Reshaping a nanobody against a YbjN domain-containing protein

A lone phenylalanine on a strand stands out in a site otherwise built from helices and loops. It belongs to the target, a YbjN domain-containing protein from Streptosporangiaceae, and shares the site with both nonpolar and charged side chains.

Target sequence: MAMPSYDLDVLRAAFPAWSLFCSDAGVFYATRRGVHLRNADIDKGLRQTVSANDAETFVSLLRDQTRMAVRS

Starting nanobody: QVQLVESGGGLVQAGGSLRLSCAASGFTFDIVEDAWFRRAPGKEREFVAAIGSRTGRTYYTDSVKGRFTISRDHAKNTVSLQMNSLRPEDTAVYYCAREVLIRRGGRLTLQYYWGQGTRVTVSA

Predicted structure:
């Protein structure tokens, strides 16, 4: 049974650097807009795409990724 | 009713240490992160430190990295900020914040809740 899509517009406004969607299977995905990560970025823990099966984990991953950008 | 209550602020000489504590209560929402922000006189509120709820990862603004440590005690539902090697530039009101995910039907919403703040003054 496919899970219904959520209305993600508030999340999209909160994470404007990311393209967000939820699949028919209920998996949440986010991909950075217009950015290609270099190896140094990946070594710091930045990811081009994050995904999770539940909204709580998904948003936690997104917030973590946003906070990583302010690290030195 | 949700509540965040900061404590531990005060007056300290440069080079000193303070430990801020934030007691959280009444939250029934899924927690995304706990964080500390600060507002210095005449400036906008700025991010200081955060700890991710699901990941446990910690993040710091550059000016406090290596001097401040955020930690969480799940059993006591508290978040702390250990501040070492304090500088006059750290003088500010420090606010505890909690970001939560709220489900309302098919809509997902993020919201920060804020404490009232605790004042930290670092004298030269």
């Amino acid at each position: 049974m496919a899970m219904p899509s959520y209305d993600l517009d508030v999340l999209r406004a909160a994470f404007p650097a990311w393209s967000l969607f939820c699949s028919d299977a209920g998996v949440f995905y986010a991909t950075r807009r217009g950015v290609h990560l270099r190896n140094a970025d990946i070594d710091k823990g930045l990811r081009q795409t994050v995904s999770a099966n539940d909204a709580e984990t998904f948003v936690s991953l997104l917030r973590d990724q946003t906070r990583m950008a302010v690290r030195s | 009713q949700v509540q965040l209550v900061e404590s531990g602020g005060g007056l300290v000489q440069a080079g000193g240490s303070l430990r801020l504590s934030c007691a959280a209560s009444g939250f029934t929402f899924d927690i995304v992160e706990d964080a500390w922000f600060r507002r210095a006189p005449g400036k906008e509120r700025e991010f200081v430190a955060a700890i991710g709820s699901r990941t446990g990862r910690t993040y710091y603004t550059d000016s406090v990295k290596g001097r401040f440590t955020i930690s969480r005690d799940h059993a006591k539902n508290t978040v702390s900020l250990q501040m070492n090697s304090l500088r006059p530039e750290d003088t500010a009101v420090y606010y505890c914040a909690r970001e939560v995910l709220i489900r309302r039907g098919g809509r997902l919403t993020l919201q920060y809740y804020w404490g009232q703040g605790t004042r930290v003054t670092v004298s030269a």

All structures and binding effects here are computed rather than measured, with each design judged by a model's score for its interface. Numbering is sequential along each chain, without an antibody scheme. Each trial makes swaps in the parent, the best design so far. Target residues are marked as such, and all others belong to the nanobody, whose binding loops are CDR1, CDR2 and CDR3.

Trial 1. What happens with R54Y in CDR2 and L110W in CDR3?

Prediction: The pair is computed to be strongly unfavorable. In the parent, R54 rests against target E56 and S60, while L110 nestles among target L11, F15 and V59. The variant cannot be placed reliably, so its contacts are unknown. Tryptophan may be too bulky for that nonpolar patch, but either swap could be responsible.

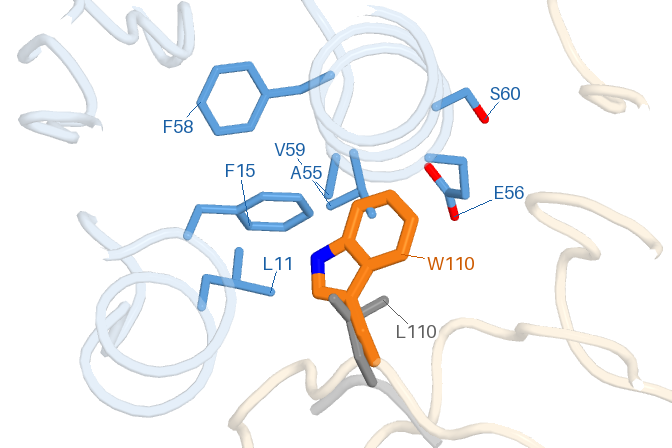
L110W overlaid on the parent's pose near target L11, F15 and V59, with the old side chain gray, the new one orange and target residues blue. Throughout, dashed lines are the polar contacts of just the one model drawn; the description keeps to bonds found in a majority of the models.

Trial 2. How do E99S, R103K, G105R and L110Y fare together in CDR3?

Prediction: Predicted affinity is far lower. The parent's E99 forms a salt bridge with target R63, R103 bonds to target Y6 and E56, and G105 has no lasting partner. No dependable complex emerges. Losing the acid and crowding position 110 are both plausible causes.

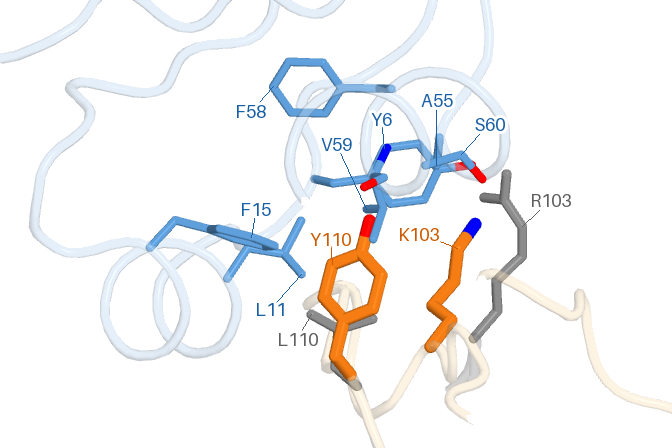
L110Y and R103K on the parent's pose, with target Y6, L11, F15 and V59.

Trial 3. What about V32P, T55S, R107G and L108Q?

Prediction: This variant underperforms badly in silico. Beforehand, V32 meets target V59 and R63, T55 hydrogen-bonds to target D64, and R107 pairs with target D7. L108 lies among target Y6, L11, F28 and A55, where a polar glutamine probably fits poorly, though the new arrangement is unresolved.

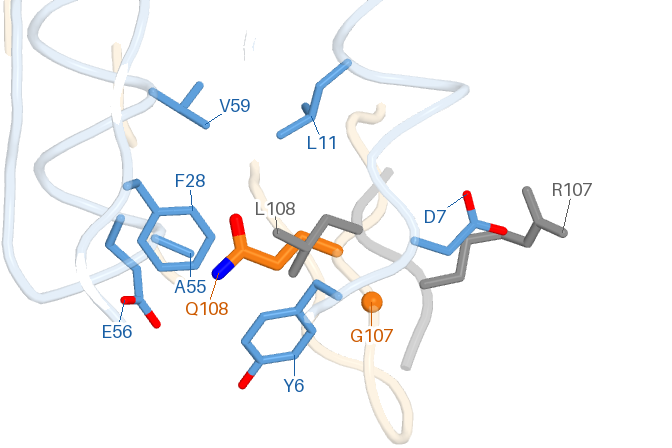
L108Q and R107G on the parent's pose, beside target Y6, D7, L11 and F28.

Trial 4. What follows from replacing two arginines through R54I and R103T?

Prediction: The design is predicted to bind better and becomes the parent. I54 keeps the contact with target S60. T103 gives up the salt bridge to target E56 and only grazes target Y6, but L108 gains a backbone hydrogen bond to target D7. CDR3 may settle more closely, although neither swap can take the credit alone.

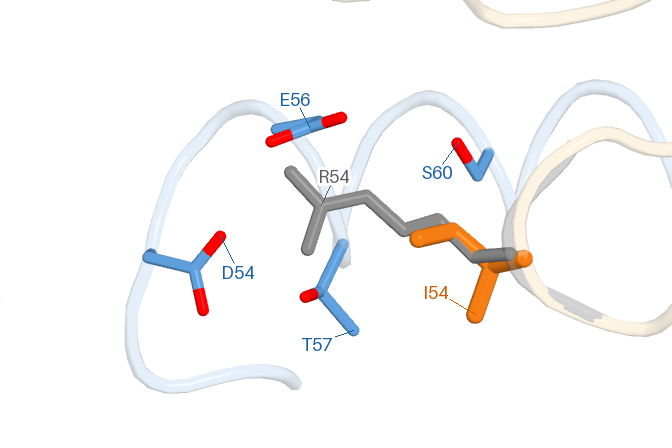
R54I beside target E56, T57 and S60.

Trial 5. How does this parent respond to R57S and L108Q?

Prediction: The result is far inferior by the score. R57 only brushes target D64 and M68, whereas L108 occupies the patch around target F28. With no trustworthy placement to inspect, suspicion falls mainly on the glutamine, whose amide is costly to bury without hydrogen-bond partners.

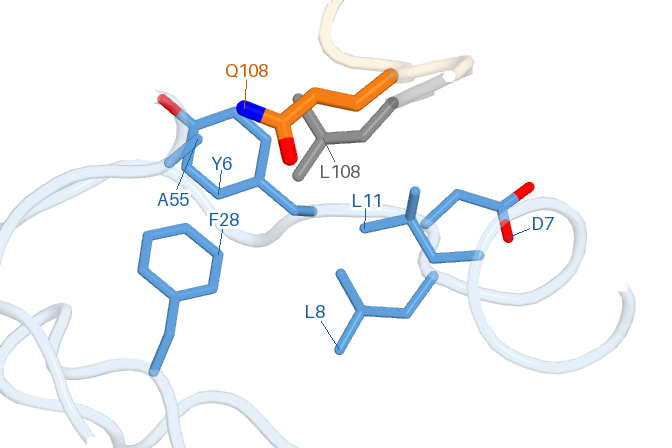
L108Q on the parent's pose, among target Y6, L11, F28 and A55.

Trial 6. What does shortening two side chains with E99A and L101V do?

Prediction: Binding is predicted to be much worse. Alanine cannot keep the salt bridge to target R63, and valine may fall short of target A55, E56 and V59, which L101 reaches. Both explanations are inferred from the parent, since the variant's position is uncertain.

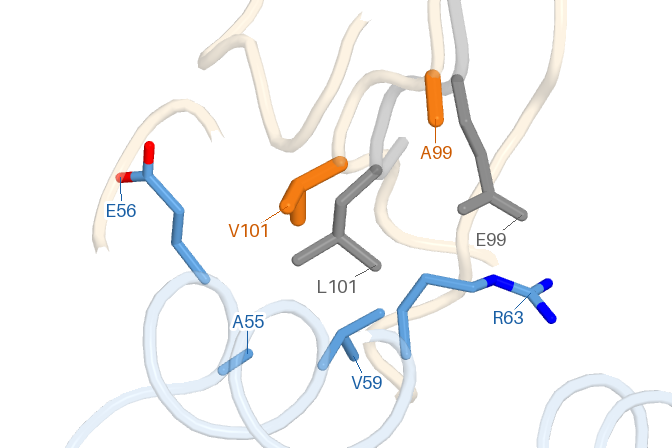
L101V and E99A on the parent's pose, with target A55, E56, V59 and R63.

Trial 7. What is the effect of A50L alone in CDR2?

Prediction: This swap is computed to be highly unfavorable. A50 makes only glancing contact with target R67, yet leucine leaves the model without a convincing complex. So light a contact does not explain the loss, though the larger side chain may crowd its neighbors.

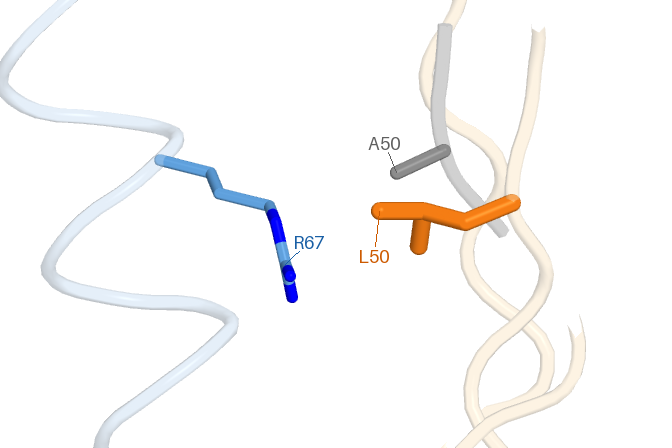
A50L beside target R67.

Trial 8. How do the conservative swaps I31V, V32L, E99D and T109S compare with the parent?

Prediction: They underperform by a wide margin in silico. In the parent, I31 skims target E56 and S60, V32 and E99 both meet target R63, and T109 leans on target V10. The new contacts are uncertain. Aspartate keeps the charge but may lack the reach, and the other shape changes could also matter.

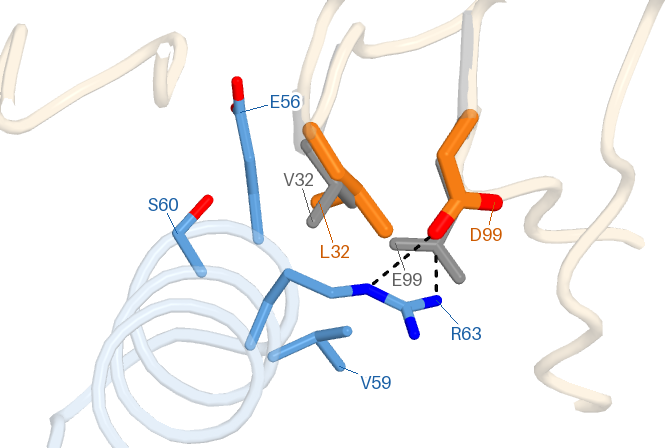
V32L and E99D near target E56, V59, S60 and R63.

Trial 9. What comes of Y59R, T103A, G106E and L108N?

Prediction: Predicted affinity is much lower, and no clear binding mode appears. Y59 normally covers target D64, R67 and M68, and the G106 backbone bonds to target D7. The swaps could bring like charges to target R67 and D7 while making position 108 polar. T103 has little contact to lose.

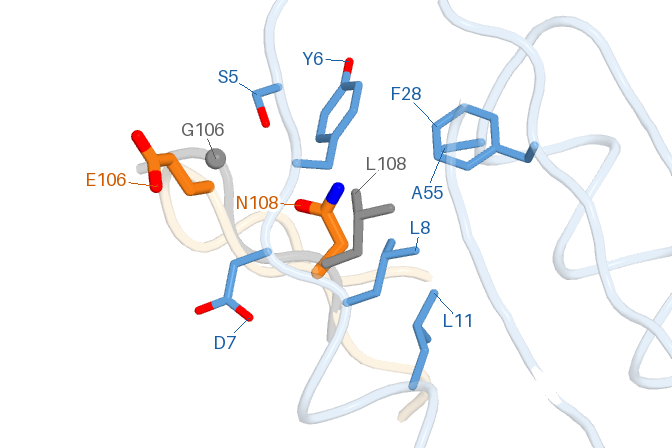
L108N and G106E on the parent's pose, near target Y6, D7, L11 and F28.

Trial 10. What does V32I do in CDR1?

Prediction: It outperforms the parent in silico and is carried forward with I54 and T103. Isoleucine touches target V59 and R63 just as valine does. The partners alone do not explain the gain, but the extra carbon may fill space better while preserving the branch near the backbone.

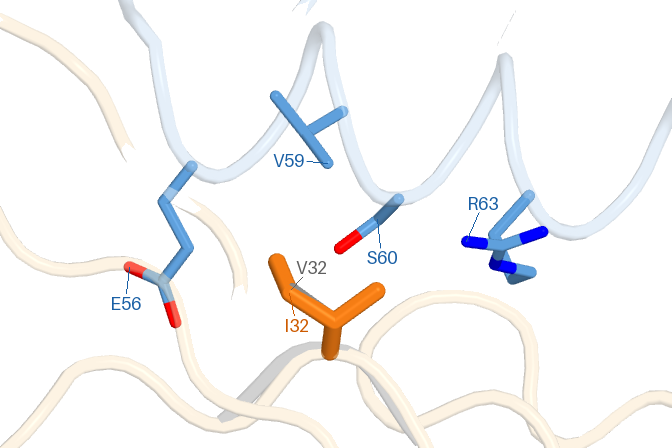
V32I beside target V59 and R63.

Trial 11. How do Y59A, E99Y, L108K and Y112A fare?

Prediction: By the score, the variant is greatly inferior. The swaps remove the ring lying across target D64, R67 and M68, the acid paired with target R63, and the Y112 hydrogen bond to target R67. They also put a charge where leucine meets nonpolar residues. Any of these could explain why no reliable complex is found.

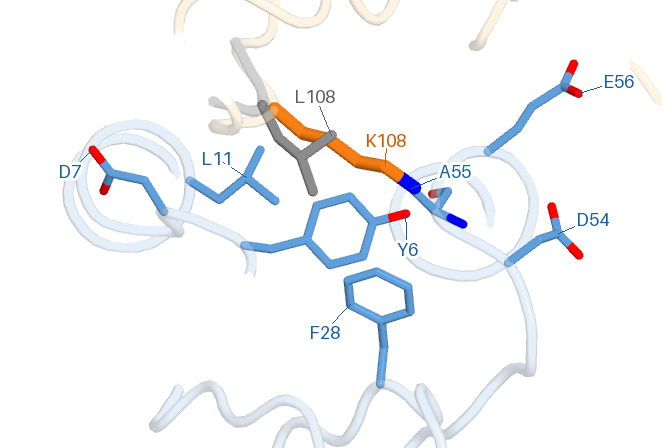
L108K on the parent's pose, among target Y6, L11, F28 and A55.

Trial 12. What happens with D30T, T55R, R107F and L108I?

Prediction: The design is predicted to bind worse. T30 stays against target E56 without the like charge, but R55 loses the hydrogen bond to target D64 and F107 loses the salt bridge to target D7. I108 still reaches target Y6 and L11, while losing target F28 and A55 and the backbone bond to target D7. These losses seem to outweigh any relief at position 30.

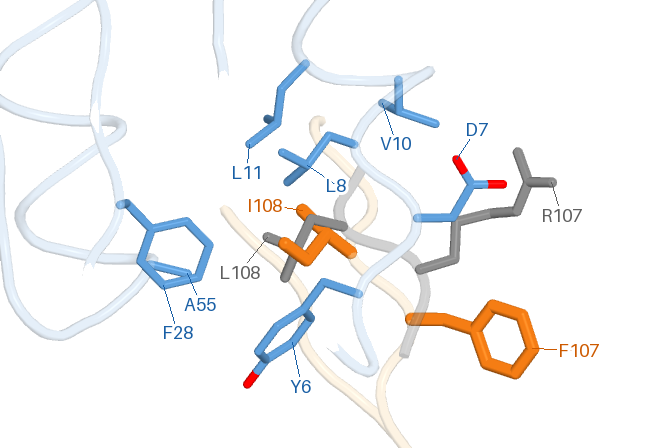
L108I and R107F with target Y6, D7, L11 and F28.

Trial 13. What does E99L do by itself?

Prediction: Predicted affinity is sharply lower. Leucine cannot replace the glutamate's salt bridge to target R63, and the nanobody has no well-defined position. This isolated swap suggests that the charge pair matters, consistent with the serine, alanine, aspartate and tyrosine variants if reach counts as well as charge.

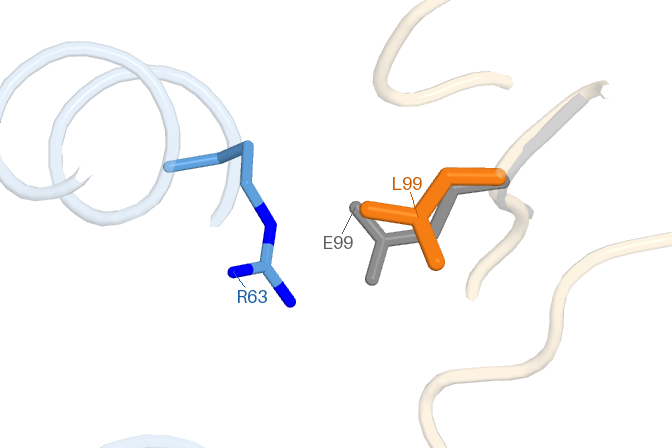
E99L on the parent's pose, beside target R63.

Trial 14. What if nonpolar shapes are reshuffled through I32L, L101V, L108V and L110I?

Prediction: The combination is computed to be very unfavorable. In the parent, I32, L101 and L110 converge on target V59, while L108 and L110 share target L11. The variant's contacts cannot be established, but the outcome suggests that length and branching matter even when every side chain stays hydrophobic.

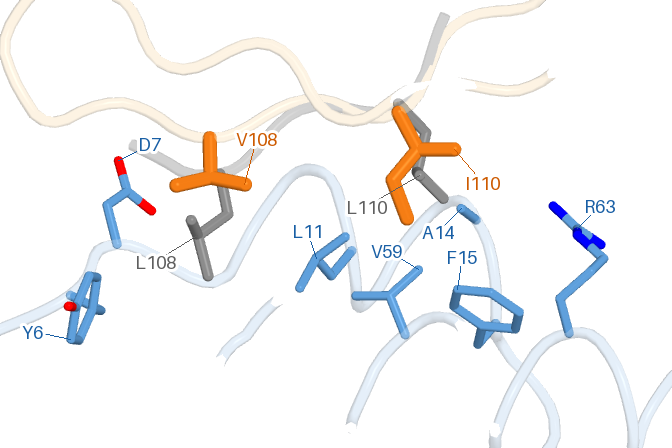
L108V and L110I on the parent's pose, with target Y6, L11, F15 and V59.

Trial 15. How does Y59Q fare alone in CDR2?

Prediction: It underperforms heavily in silico. Tyrosine offers a broad face to target D64, R67 and M68, and with glutamine the fit is unresolved. A flexible amide can form hydrogen bonds but probably cannot replace the packing of a ring.

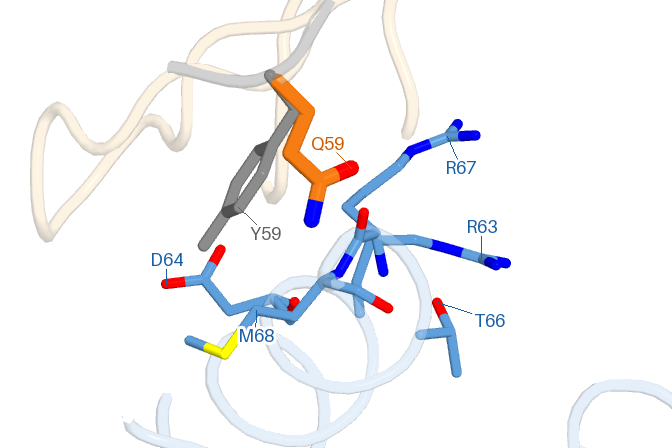
Y59Q on the parent's pose, near target D64, R67 and M68.

Trial 16. What results from I32L, E99Y, T109Y and Y112W?

Prediction: Binding is predicted to be far worse, with no credible placement. The acid facing target R63 is gone again, and the branch moves at position 32. Larger side chains may also disturb the contacts of T109 with target V10 and Y112 with target R67, but these effects cannot be separated.

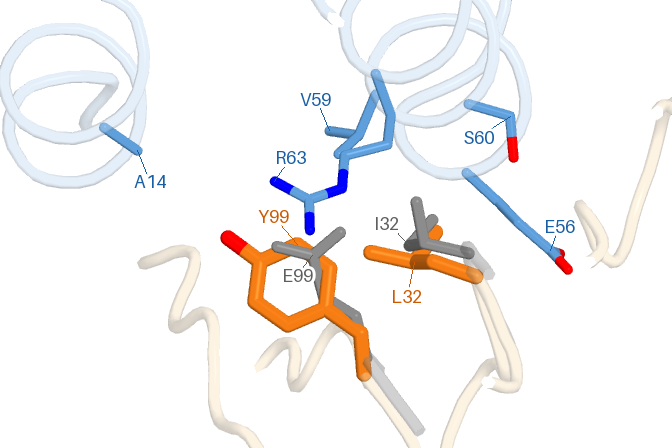
I32L and E99Y near target V59, S60 and R63.

Trial 17. What about two tyrosines in CDR3, L108Y and L110Y?

Prediction: The pair is markedly inferior by the score. The parent's leucines together cover target Y6, L11, F15, F28, A55 and V59. Where the tyrosines would sit is unclear, but their rigid rings and polar tips may be hard to accommodate there.

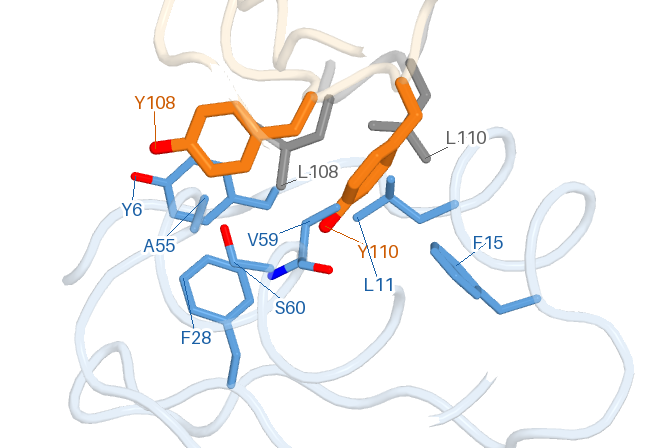
L110Y and L108Y on the parent's pose, with target Y6, L11, F15 and F28.

Trial 18. How do D30S, G52S, R57N and Y59F fare together?

Prediction: Predicted affinity is higher, and all four swaps are kept. S30 replaces a like-charge encounter with a hydrogen bond to target E56. S52 lightly meets target S60 and D64, and N57 trades contact with target M68 for a hydrogen bond to target D64. F59 still covers target D64, R67 and M68, suggesting that the hydroxyl is dispensable, while I32 loses touch with target R63. Better polar matching may explain the gain, but no swap is isolated.

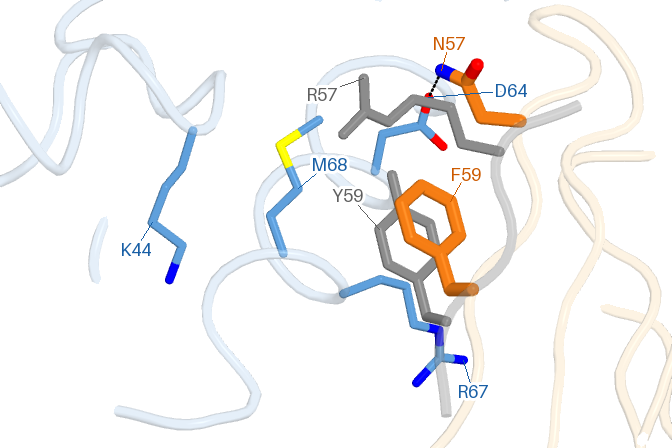
Y59F and R57N beside target D64, R67 and M68.

The best design overall comes from trial 18 and carries D30S, V32I, G52S, R54I, R57N, Y59F and R103T. It is predicted to bind far better than the start, with moderate confidence in its modelled interface.

Final nanobody: QVQLVESGGGLVQAGGSLRLSCAASGFTFSIIEDAWFRRAPGKEREFVAAISSITGNTFYTDSVKGRFTISRDHAKNTVSLQMNSLRPEDTAVYYCAREVLITRGGRLTLQYYWGQGTRVTVSA

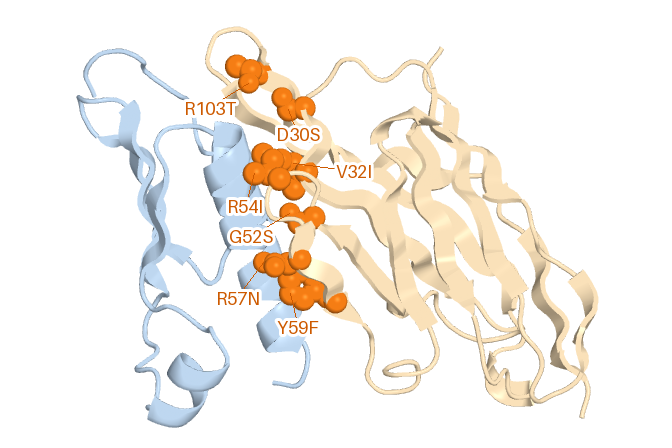
The final complex, with the target pale blue, the nanobody pale orange and side chains that differ from the start as orange spheres.

The predictions favor a binder that covers this target's nonpolar surface with well-fitted aliphatic side chains: L108 against target Y6, L11, F28 and A55, L110 against target L11, F15 and V59, and L101 and I32 around target V59. Beside them, the backbones of G106 and L108 and the charge of R107 hold target D7.

Along the target's charged helix, they favor glutamate at 99 for target R63, an aromatic ring at 59 across target D64, R67 and M68, and a small residue at 50. The best design also offers neutral hydrogen-bond partners to the acids, with S30 at target E56 and T55 and N57 at target D64, while E33 and Y112 engage target R67.

The clearest things to avoid, each computed in isolation, are leucine at 50 or 99 and glutamine at 59. The predictions also disfavor polar, aromatic or differently branched replacements for the CDR3 leucines, although that evidence comes only from combined swaps.